# A minibinder for an Actinomadura sigma factor

The surface covered by the binder was largely helical, with hydrophobic and aromatic side chains bordered by charged ones. It belongs to a sigma-70 family RNA polymerase sigma factor from Actinomadura, and the sequence used may represent a single domain. All structures and outcomes described here came from computation, and none from an assay.

Target sequence: MRQDFLDFVDAEYALVVRFVMYTGASLADARDAAQHMALQGWRKVLDGVWDQVTNPPAWARTVALNHHRAQHRNDPGFPLGTSIDPPEPGPDHAELTGQARDLVTLLRSLDADCRSVFAFDLDGFSSADIAAALNITRRKVLDLRAKARRQLKRHPCITDITGRERRTTSG

Starting binder, 75 residues: KFKKEFKKLKKDFQEAFVKFVGDDEEFYYVWIKFAIASILLWLFEDDDGGGDSEEIYKKQQKIFKKVYKEFQKYN

Folding the sequences together gives this model.
Amino acid sequence: MRQDFLDFVDAEYALVVRFVMYTGASLADARDAAQHMALQGWRKVLDGVWDQVTNPPAWARTVALNHHRAQHRNDPGFPLGTSIDPPEPGPDHAELTGQARDLVTLLRSLDADCRSVFAFDLDGFSSADIAAALNITRRKVLDLRAKARRQLKRHPCITDITGRERRTTSG
Amino acid sequence: KFKKEFKKLKKDFQEAFVKFVGDDEEFYYVWIKFAIASILLWLFEDDDGGGDSEEIYKKQQKIFKKVYKEFQKYN
């Protein structure tokens, strides 16, 4: 049980940080949320109930997301300008500054609920898992997913990458 | 097959995320590259109504390979 949890954290901690960043959090806030998740999981180990967690990857993301939301409850959009702006690039990362700015703009274009569904979807969770994790209906998950996809498909950052902007095959 | 390549890419990026978890600049840049690739996969996976899903798939593959090369050079 203890080693199973430690192996889980070794594999998943950085991915939970990545996940929380998809929801618009700064790296520092995402790390704080992942640390909170790790502490909650360790508490379950100490209580002898870690093996009762039926979906540890979904559980971890839910705990981290709930912590992040609780820390930022009244923030309609995170303090995105300075918190999510890319760090000054080193010599080998200079070309990534434009990509980082485009990605930040893209994330800011999504509603917070859409970002949460999007983040779970990127990590491959099912609609049922997402509905349970966010405490919403599967219908709401489907609606939010569809909304997020529409917003992303029309966004210039995405159309520039795919080349789909004006040249769509939709008739 | 694309699913096999994406699974390998996810595994290699997971190793990078773990490696750089204490390094803000490197973790952030790995996250940018992975986020771009993941978003494109996500859009392509559900784009059956577009009619050009094979073309989008090929562009997605090209982008994944470019991101993978940049990731390997990053070390």

Helix 2 of the binder ran from target Leu27, past Met21, Tyr22 and Leu103, to the region around Phe118 and Arg149. Helix 1 lay beside target Leu15 and Arg18. Each variant was made from, and compared with, the working design, meaning the best one up to that point. Substitutions always refer to the binder.

## The edges of the interface

The first variant, p.Glu70Gln, was predicted to leave binding essentially unchanged. Neither side chain at this helix 3 position had a lasting contact with the target, so the charge probably mattered little. Elsewhere, binder Lys33 lost its hydrogen bond to target Gln99 without apparent cost. The working design stayed as it was.

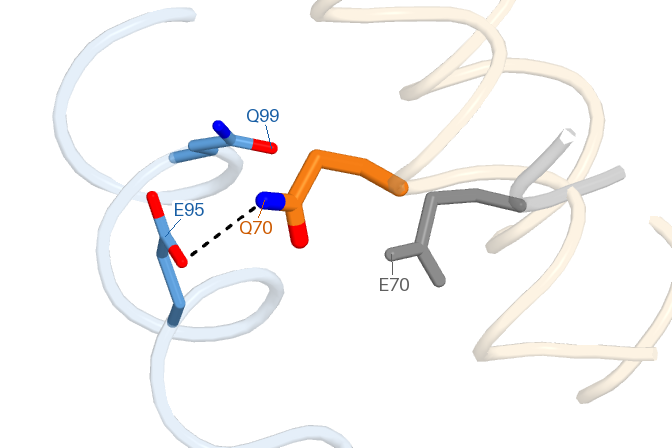
The p.Glu70Gln site with target Glu95 and Gln99; close-ups show the old side chain in gray, the new in orange and target residues in blue. Dashes in these pictures mark polar contacts in a single prediction; the text follows the consensus of the predictions, so the two can differ.

Variant p.Phe17Tyr/p.Glu26Arg was expected to bind about as well as the working design, and was not kept. In helix 1, Phe17 had rested on target Ala14 and Arg18, whereas tyrosine met Leu15 and Arg18, apparently an even trade between similar rings. Position 26 in helix 2 did not engage the target with either charge.

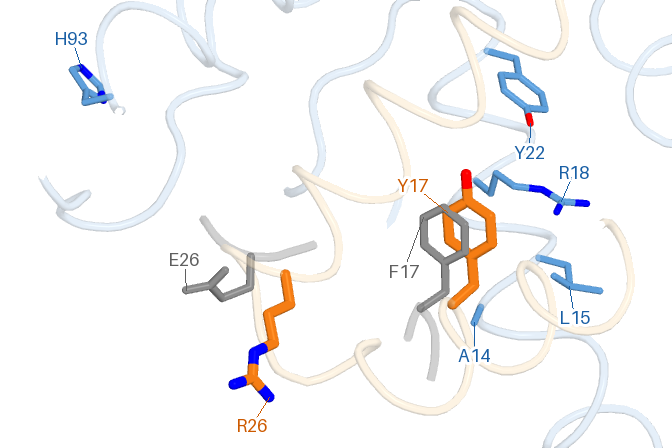
Substitutions p.Phe17Tyr/p.Glu26Arg with target Ala14, Leu15, Arg18, Tyr22 and His93.

## The first half of helix 2

For p.Glu26Asp/p.Ile32His, predicted binding was again about the same, and the pair was set aside. Position 26 still had no partner. Ile32 had lain against target Gln99 and Ala100, while the more polar histidine touched Leu103 instead, so the new contact may simply have offset the lost ones.

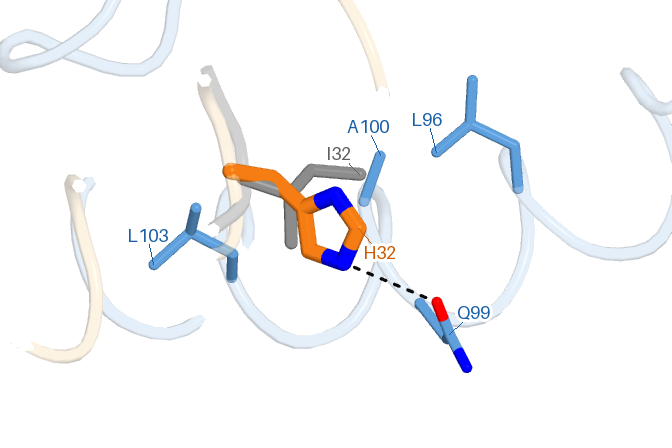
Substitution p.Ile32His with target Leu96, Gln99, Ala100 and Leu103.

Substitution p.Trp31Glu was predicted to diminish binding and was dropped. The tryptophan had been surrounded by target Arg18, Met21, Tyr22, Leu103 and Leu107. With glutamate, the binder could not be placed reliably, so its new contacts were unknown. A small, charged side chain was probably a poor replacement for a broad ring in this mostly nonpolar pocket.

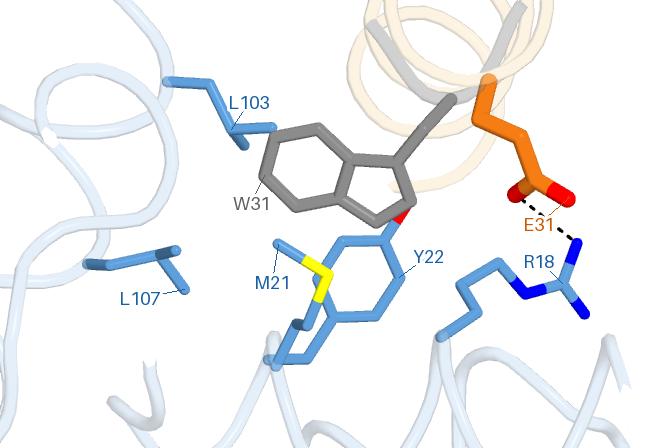
Substitution p.Trp31Glu with target Arg18, Met21, Tyr22, Leu103 and Leu107.

Variant p.Ile32Val was expected to be a stronger binder and became the working design. Valine kept the isoleucine's contacts with target Gln99 and Ala100 and also met Leu103. Histidine had reached Leu103 only while giving up the others, which suggested that the benefit lay in covering Ala100 and Leu103 together with a nonpolar group.

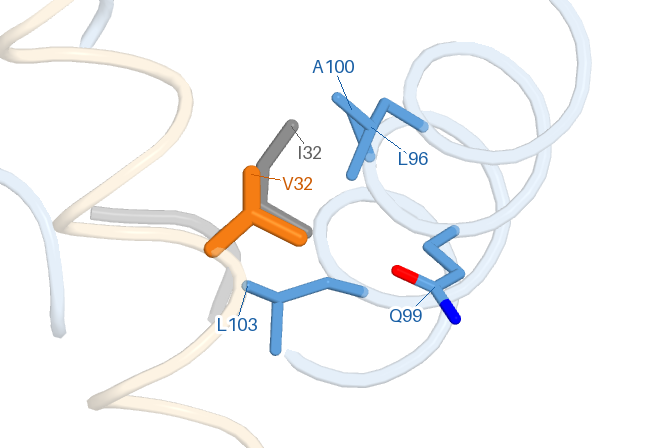
Substitution p.Ile32Val with target Leu96, Gln99, Ala100 and Leu103.

With p.Tyr29Glu/p.Lys66Ala, the binder was predicted to bind more weakly, so neither substitution was retained. Tyr29 had leaned on target Leu96; glutamate kept that contact and added a hydrogen bond to His93. Position 66 in helix 3 stayed clear of the target, while binder Val21 lost touch with target Tyr13 and Ala14. An exposed hydrogen bond may have been poor compensation for an aromatic ring, although the two substitutions were not separated.

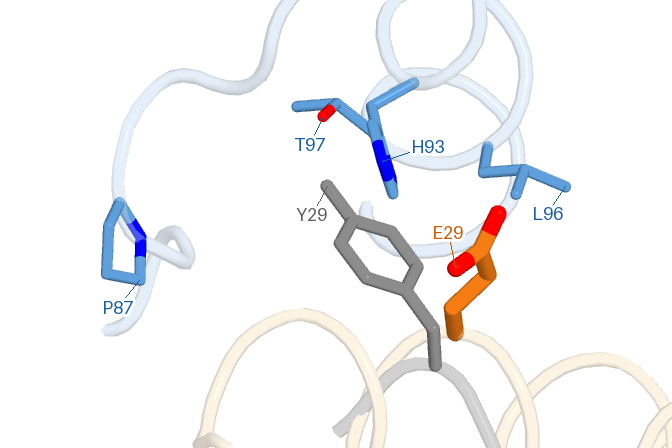
Substitution p.Tyr29Glu with target Pro87, His93, Leu96 and Thr97.

## Helix 1 and the second half of helix 2

The pair p.Gln14Asp/p.Leu40Lys was predicted to boost binding greatly, and both joined Val32 in the working design. In helix 1, Asp14 preserved the glutamine's contact with target Leu15 and added a salt bridge to Arg18. Nearby, binder Lys10 gained a hydrogen bond to the backbone of target Asp123, though it also came close to the positive charge of Arg18. In helix 2, Leu40 had touched target Ile161, and lysine met Thr162 instead. An acid sitting near both positive groups offered a plausible explanation, but the gain could be credited only to the pair.

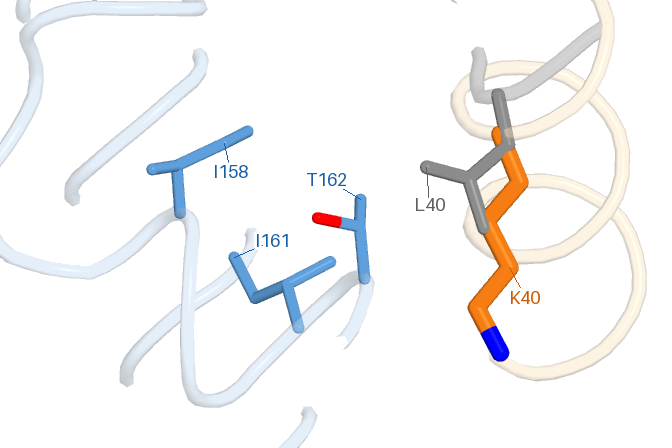
Substitution p.Leu40Lys with target Ile158, Ile161 and Thr162.

## The central face of helix 2

Variant p.Trp31Phe/p.Trp42Phe was expected to be a weaker binder and was not adopted. Phe31 still met target Arg18, Met21 and Tyr22 but no longer reached Leu103 or Leu107. Phe42 kept the tryptophan's neighbors, target Phe118, Asp121, Leu122, Ala148, Arg149 and Leu152. Lacking a ring NH, it lost the hydrogen bond to Asp121, although a backbone hydrogen bond to Arg149 appeared. Either the shorter reach at 31 or the missing donor at 42 could have been responsible.

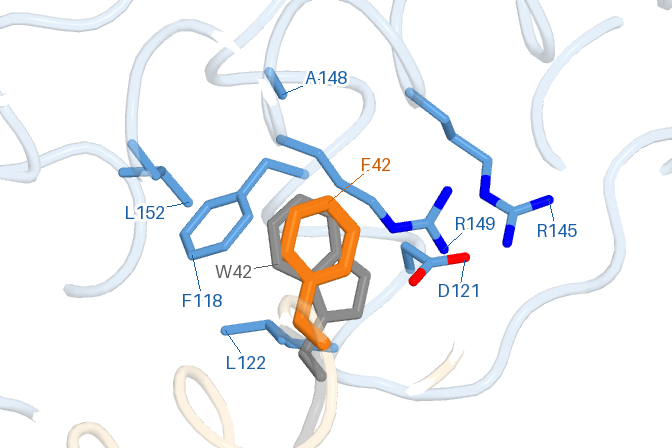
Substitution p.Trp42Phe with target Phe118, Asp121, Leu122, Arg145, Ala148, Arg149 and Leu152.

Predicted binding held about level with p.Val32Phe, and valine remained. In the current working design, Val32 touched target Ala100 and Leu103; phenylalanine covered both and extended to Leu96 and Gln99. The site evidently had room for a ring, so small size alone was unlikely to explain valine's earlier advantage.

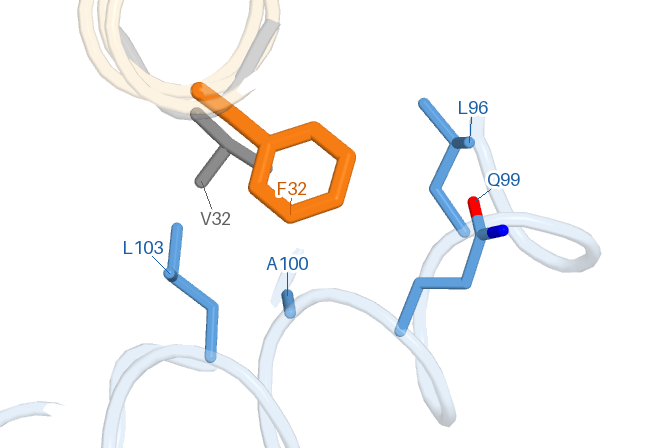
Substitution p.Val32Phe with target Leu96, Gln99, Ala100 and Leu103.

Variant p.Ile36Thr/p.Gly50Asp was likewise predicted to bind about as tightly as the working design, which it did not replace. Ile36 had spanned target Gln99 and Ile161, and threonine, also branched but smaller and more polar, retained only Ile161. The Gln99 contact therefore seemed dispensable. Position 50, in the loop after helix 2, had no stable partner before or after.

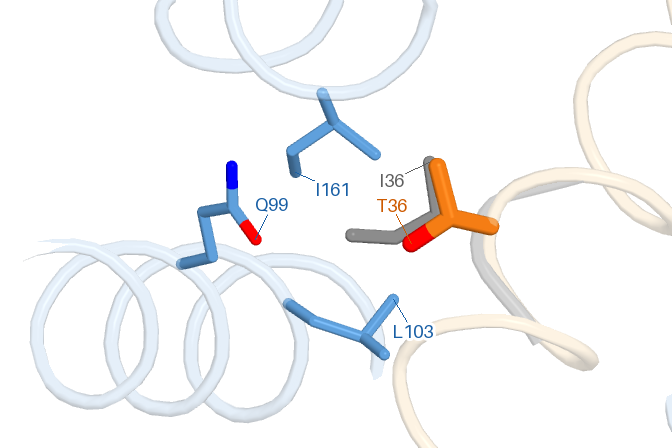
Substitution p.Ile36Thr with target Gln99, Leu103 and Ile161.

Substitution p.Ser38Gly was predicted to diminish binding sharply and was discarded. Serine and glycine both only grazed target Leu122, so the contacts did not account for the result. Glycine makes a backbone more flexible and tends to destabilize helices, and here it may have loosened the one carrying most of the interface.

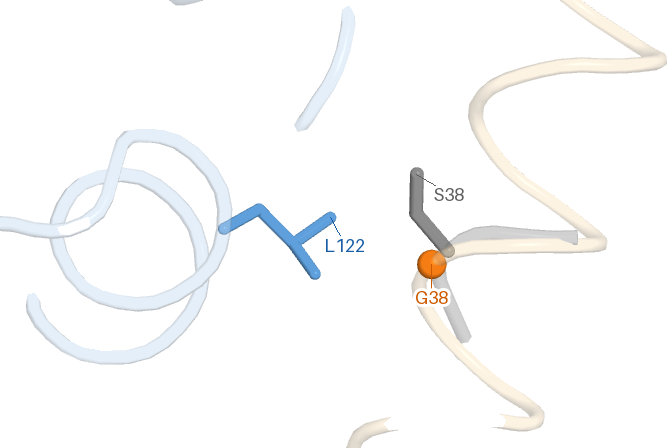
Substitution p.Ser38Gly with target Leu122.

## Side chains along the length of helix 2

A much weaker binder was expected from p.Phe27Gln/p.Tyr28Glu, which was rejected. Phe27 had rested against target Leu27, whereas glutamine merely brushed Leu27 and Arg31. Tyr28 had bridged target Met21 and Ala100, and glutamate left both for Leu27. Exchanging adjacent rings for polar side chains probably removed much of the hydrophobic cover at this end of the helix.

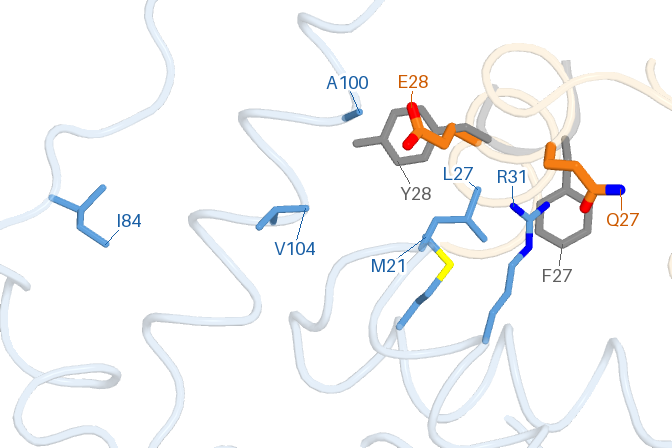
Substitutions p.Phe27Gln/p.Tyr28Glu with target Met21, Leu27, Arg31, Ile84, Ala100 and Val104.

Variant p.Tyr28Leu/p.Ile39Gln was also predicted to bind far more weakly and went no further. Like glutamate, Leu28 met target Leu27 rather than Met21 and Ala100, hinting that hydrophobicity alone could not stand in for tyrosine's shape. Gln39 kept the isoleucine's contact with target Phe118 but put a polar amide against that ring. Binder Trp31 and Val32 also lost target Leu107 and Leu103, respectively. Either substitution might have caused the decline.

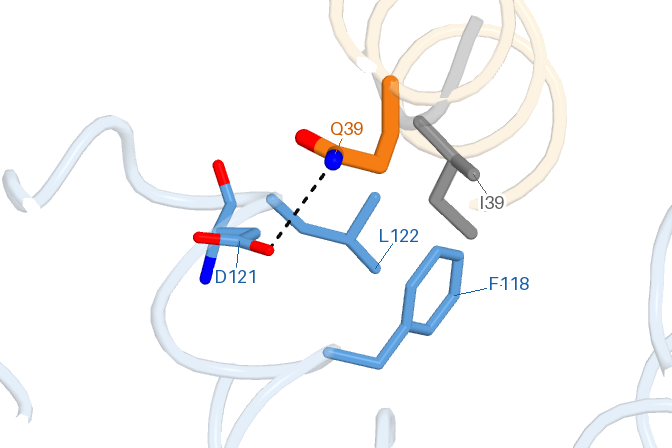
Substitution p.Ile39Gln with target Phe118, Asp121 and Leu122, the old binder overlaid on the new pose.

The combination p.Ile39Trp/p.Lys40Asn was predicted to diminish binding severely and was not carried forward. Trp39 added target Leu103 and Leu152 to the existing Phe118 contact, while Asn40 gave up Thr162 and only skimmed Ile158 and Thr159. The binder settled into a different position, with its Trp31 losing target Leu107 and its Leu43 losing Ile158. The bulky ring may have displaced the helix, though a cost from losing the lysine could not be excluded.

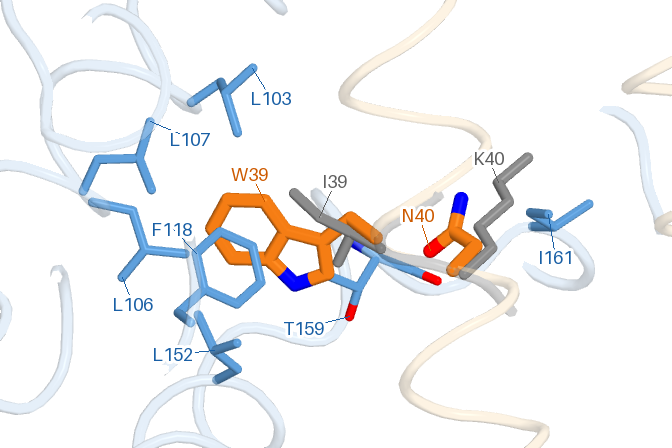
Substitutions p.Ile39Trp/p.Lys40Asn with target Leu103, Leu106, Leu107, Phe118, Leu152, Thr159 and Ile161.

Variant p.Trp31Ser/p.Trp42Gln was expected to be a far weaker binder, and both tryptophans stayed. Of the target pocket around position 31, serine held only Tyr22, with which it formed a backbone hydrogen bond. Gln42 came only lightly against target Phe118, Asp121 and Arg149, and the hydrogen bond to Asp121 was gone. The drop was larger than with phenylalanines, consistent with a need for aromatic bulk at one or both sites.

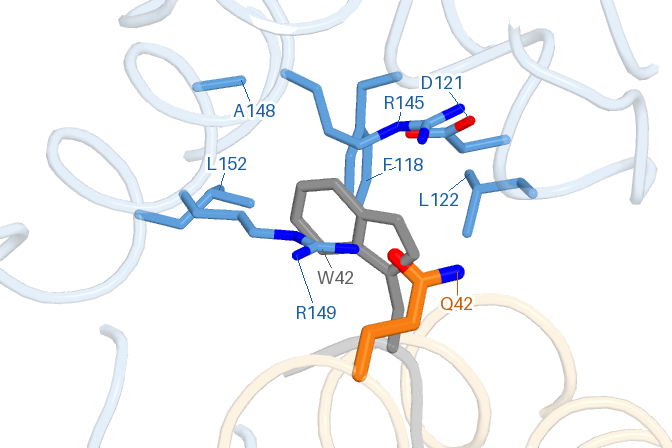
Substitution p.Trp42Gln with target Phe118, Asp121, Leu122, Arg145, Ala148, Arg149 and Leu152.

Predicted binding was much diminished by p.Ile36His/p.Leu43Ile, so this pair was also left behind. His36 kept target Gln99 and Ile161 and added Leu103. Leu43 had touched target Arg149, Lys153 and Ile158, but isoleucine, which branches closer to the backbone, reached only Lys153. That loss was a plausible cause. Still, the earlier tolerance of threonine at 36 did not show that a larger polar ring would fit there.

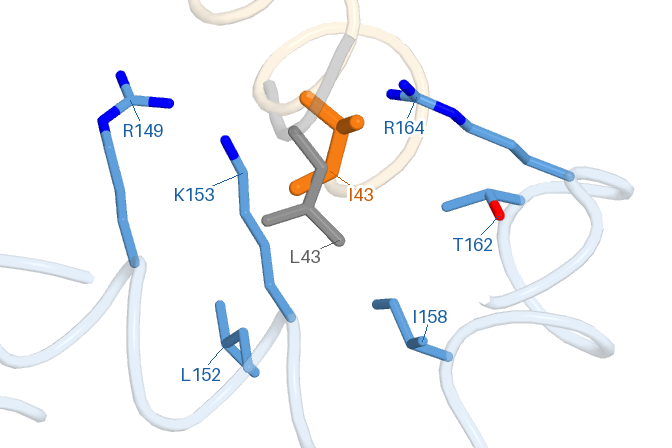
Substitution p.Leu43Ile with target Arg149, Leu152, Lys153, Ile158, Thr162 and Arg164.

## The loop and helix 1

On its own, p.Gly50Asp was predicted to make no appreciable difference to binding and was not kept. Neither loop residue engaged the target. This also suggested that p.Ile36Thr had been roughly neutral in the earlier pair, rather than masked by its partner.

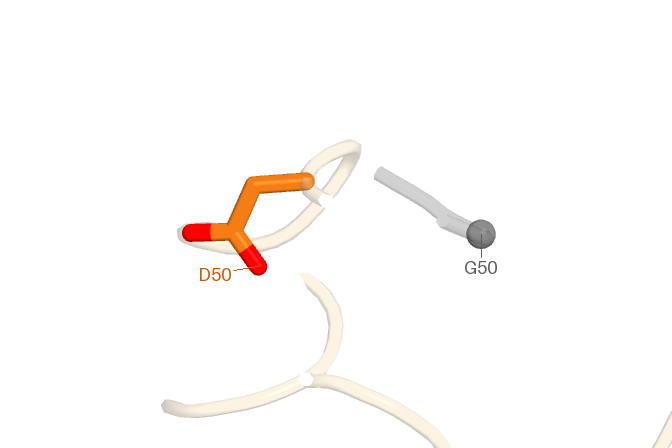
Substitution p.Gly50Asp, with the old binder overlaid on the new pose and no target residue near enough to draw.

With p.Asp14Val, the binder was predicted to bind much more weakly, and aspartate was retained. Valine lost both the salt bridge to target Arg18 and the contact with Leu15. The binder moved on the target, and its Val18 also parted from Leu15. This single substitution supported a role for Asp14 in positioning helix 1, although it did not reveal how much of the earlier gain over glutamine belonged to aspartate.

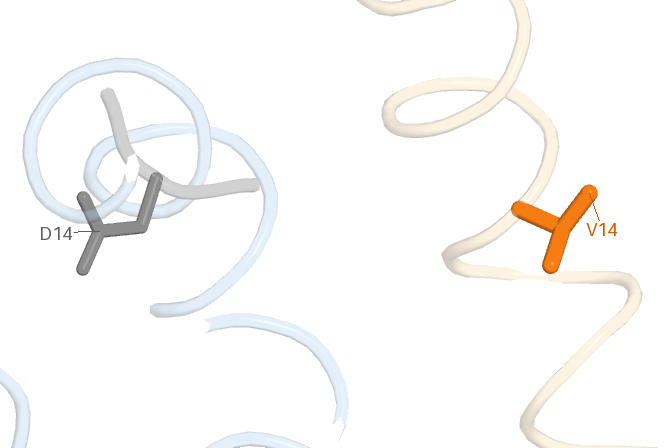
Substitution p.Asp14Val, with the old binder overlaid on the new pose and no target residue close enough to show.

## The whole interface

The best design overall carried p.Gln14Asp/p.Ile32Val/p.Leu40Lys. It was predicted to bind far more tightly than the starting binder, and its interface was modelled with confidence.

Final binder: KFKKEFKKLKKDFDEAFVKFVGDDEEFYYVWVKFAIASIKLWLFEDDDGGGDSEEIYKKQQKIFKKVYKEFQKYN

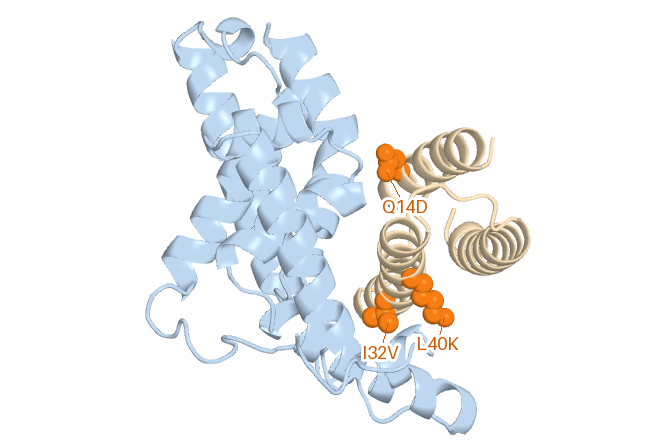
The final complex, with the target in pale blue, the binder in pale orange and side chains that differ from the start as orange spheres.

The predictions favored an intact helix 2 with two large aromatic anchors: binder Trp31 in the pocket formed by target Met21, Tyr22, Leu103 and Leu107, and binder Trp42 among target Phe118, Leu122 and Leu152, hydrogen bonded to Asp121. Between them, position 32 suited a nonpolar side chain covering target Ala100 and Leu103, with valine sufficient. Paired substitutions pointed less firmly to rings at binder positions 27 to 29, a medium-sized aliphatic residue at 39 and leucine at 43.

At the margins, the models favored an acid at binder position 14, facing target Arg18, together with lysine at 40, whose own contribution remained unresolved. Binder Asp24 formed a salt bridge with target Arg31, Asp46 with Arg149 and Lys153, and Asp47 with Lys153, though none of these acids was varied. Binder positions 26, 50 and 70 appeared tolerant.

The predictions argued against glycine at binder position 38, valine at 14 and smaller or polar replacements for the anchors, and more tentatively against a bulky or polar residue at 39. Extra contacts did not in themselves improve predicted binding, particularly when the existing ones were disturbed.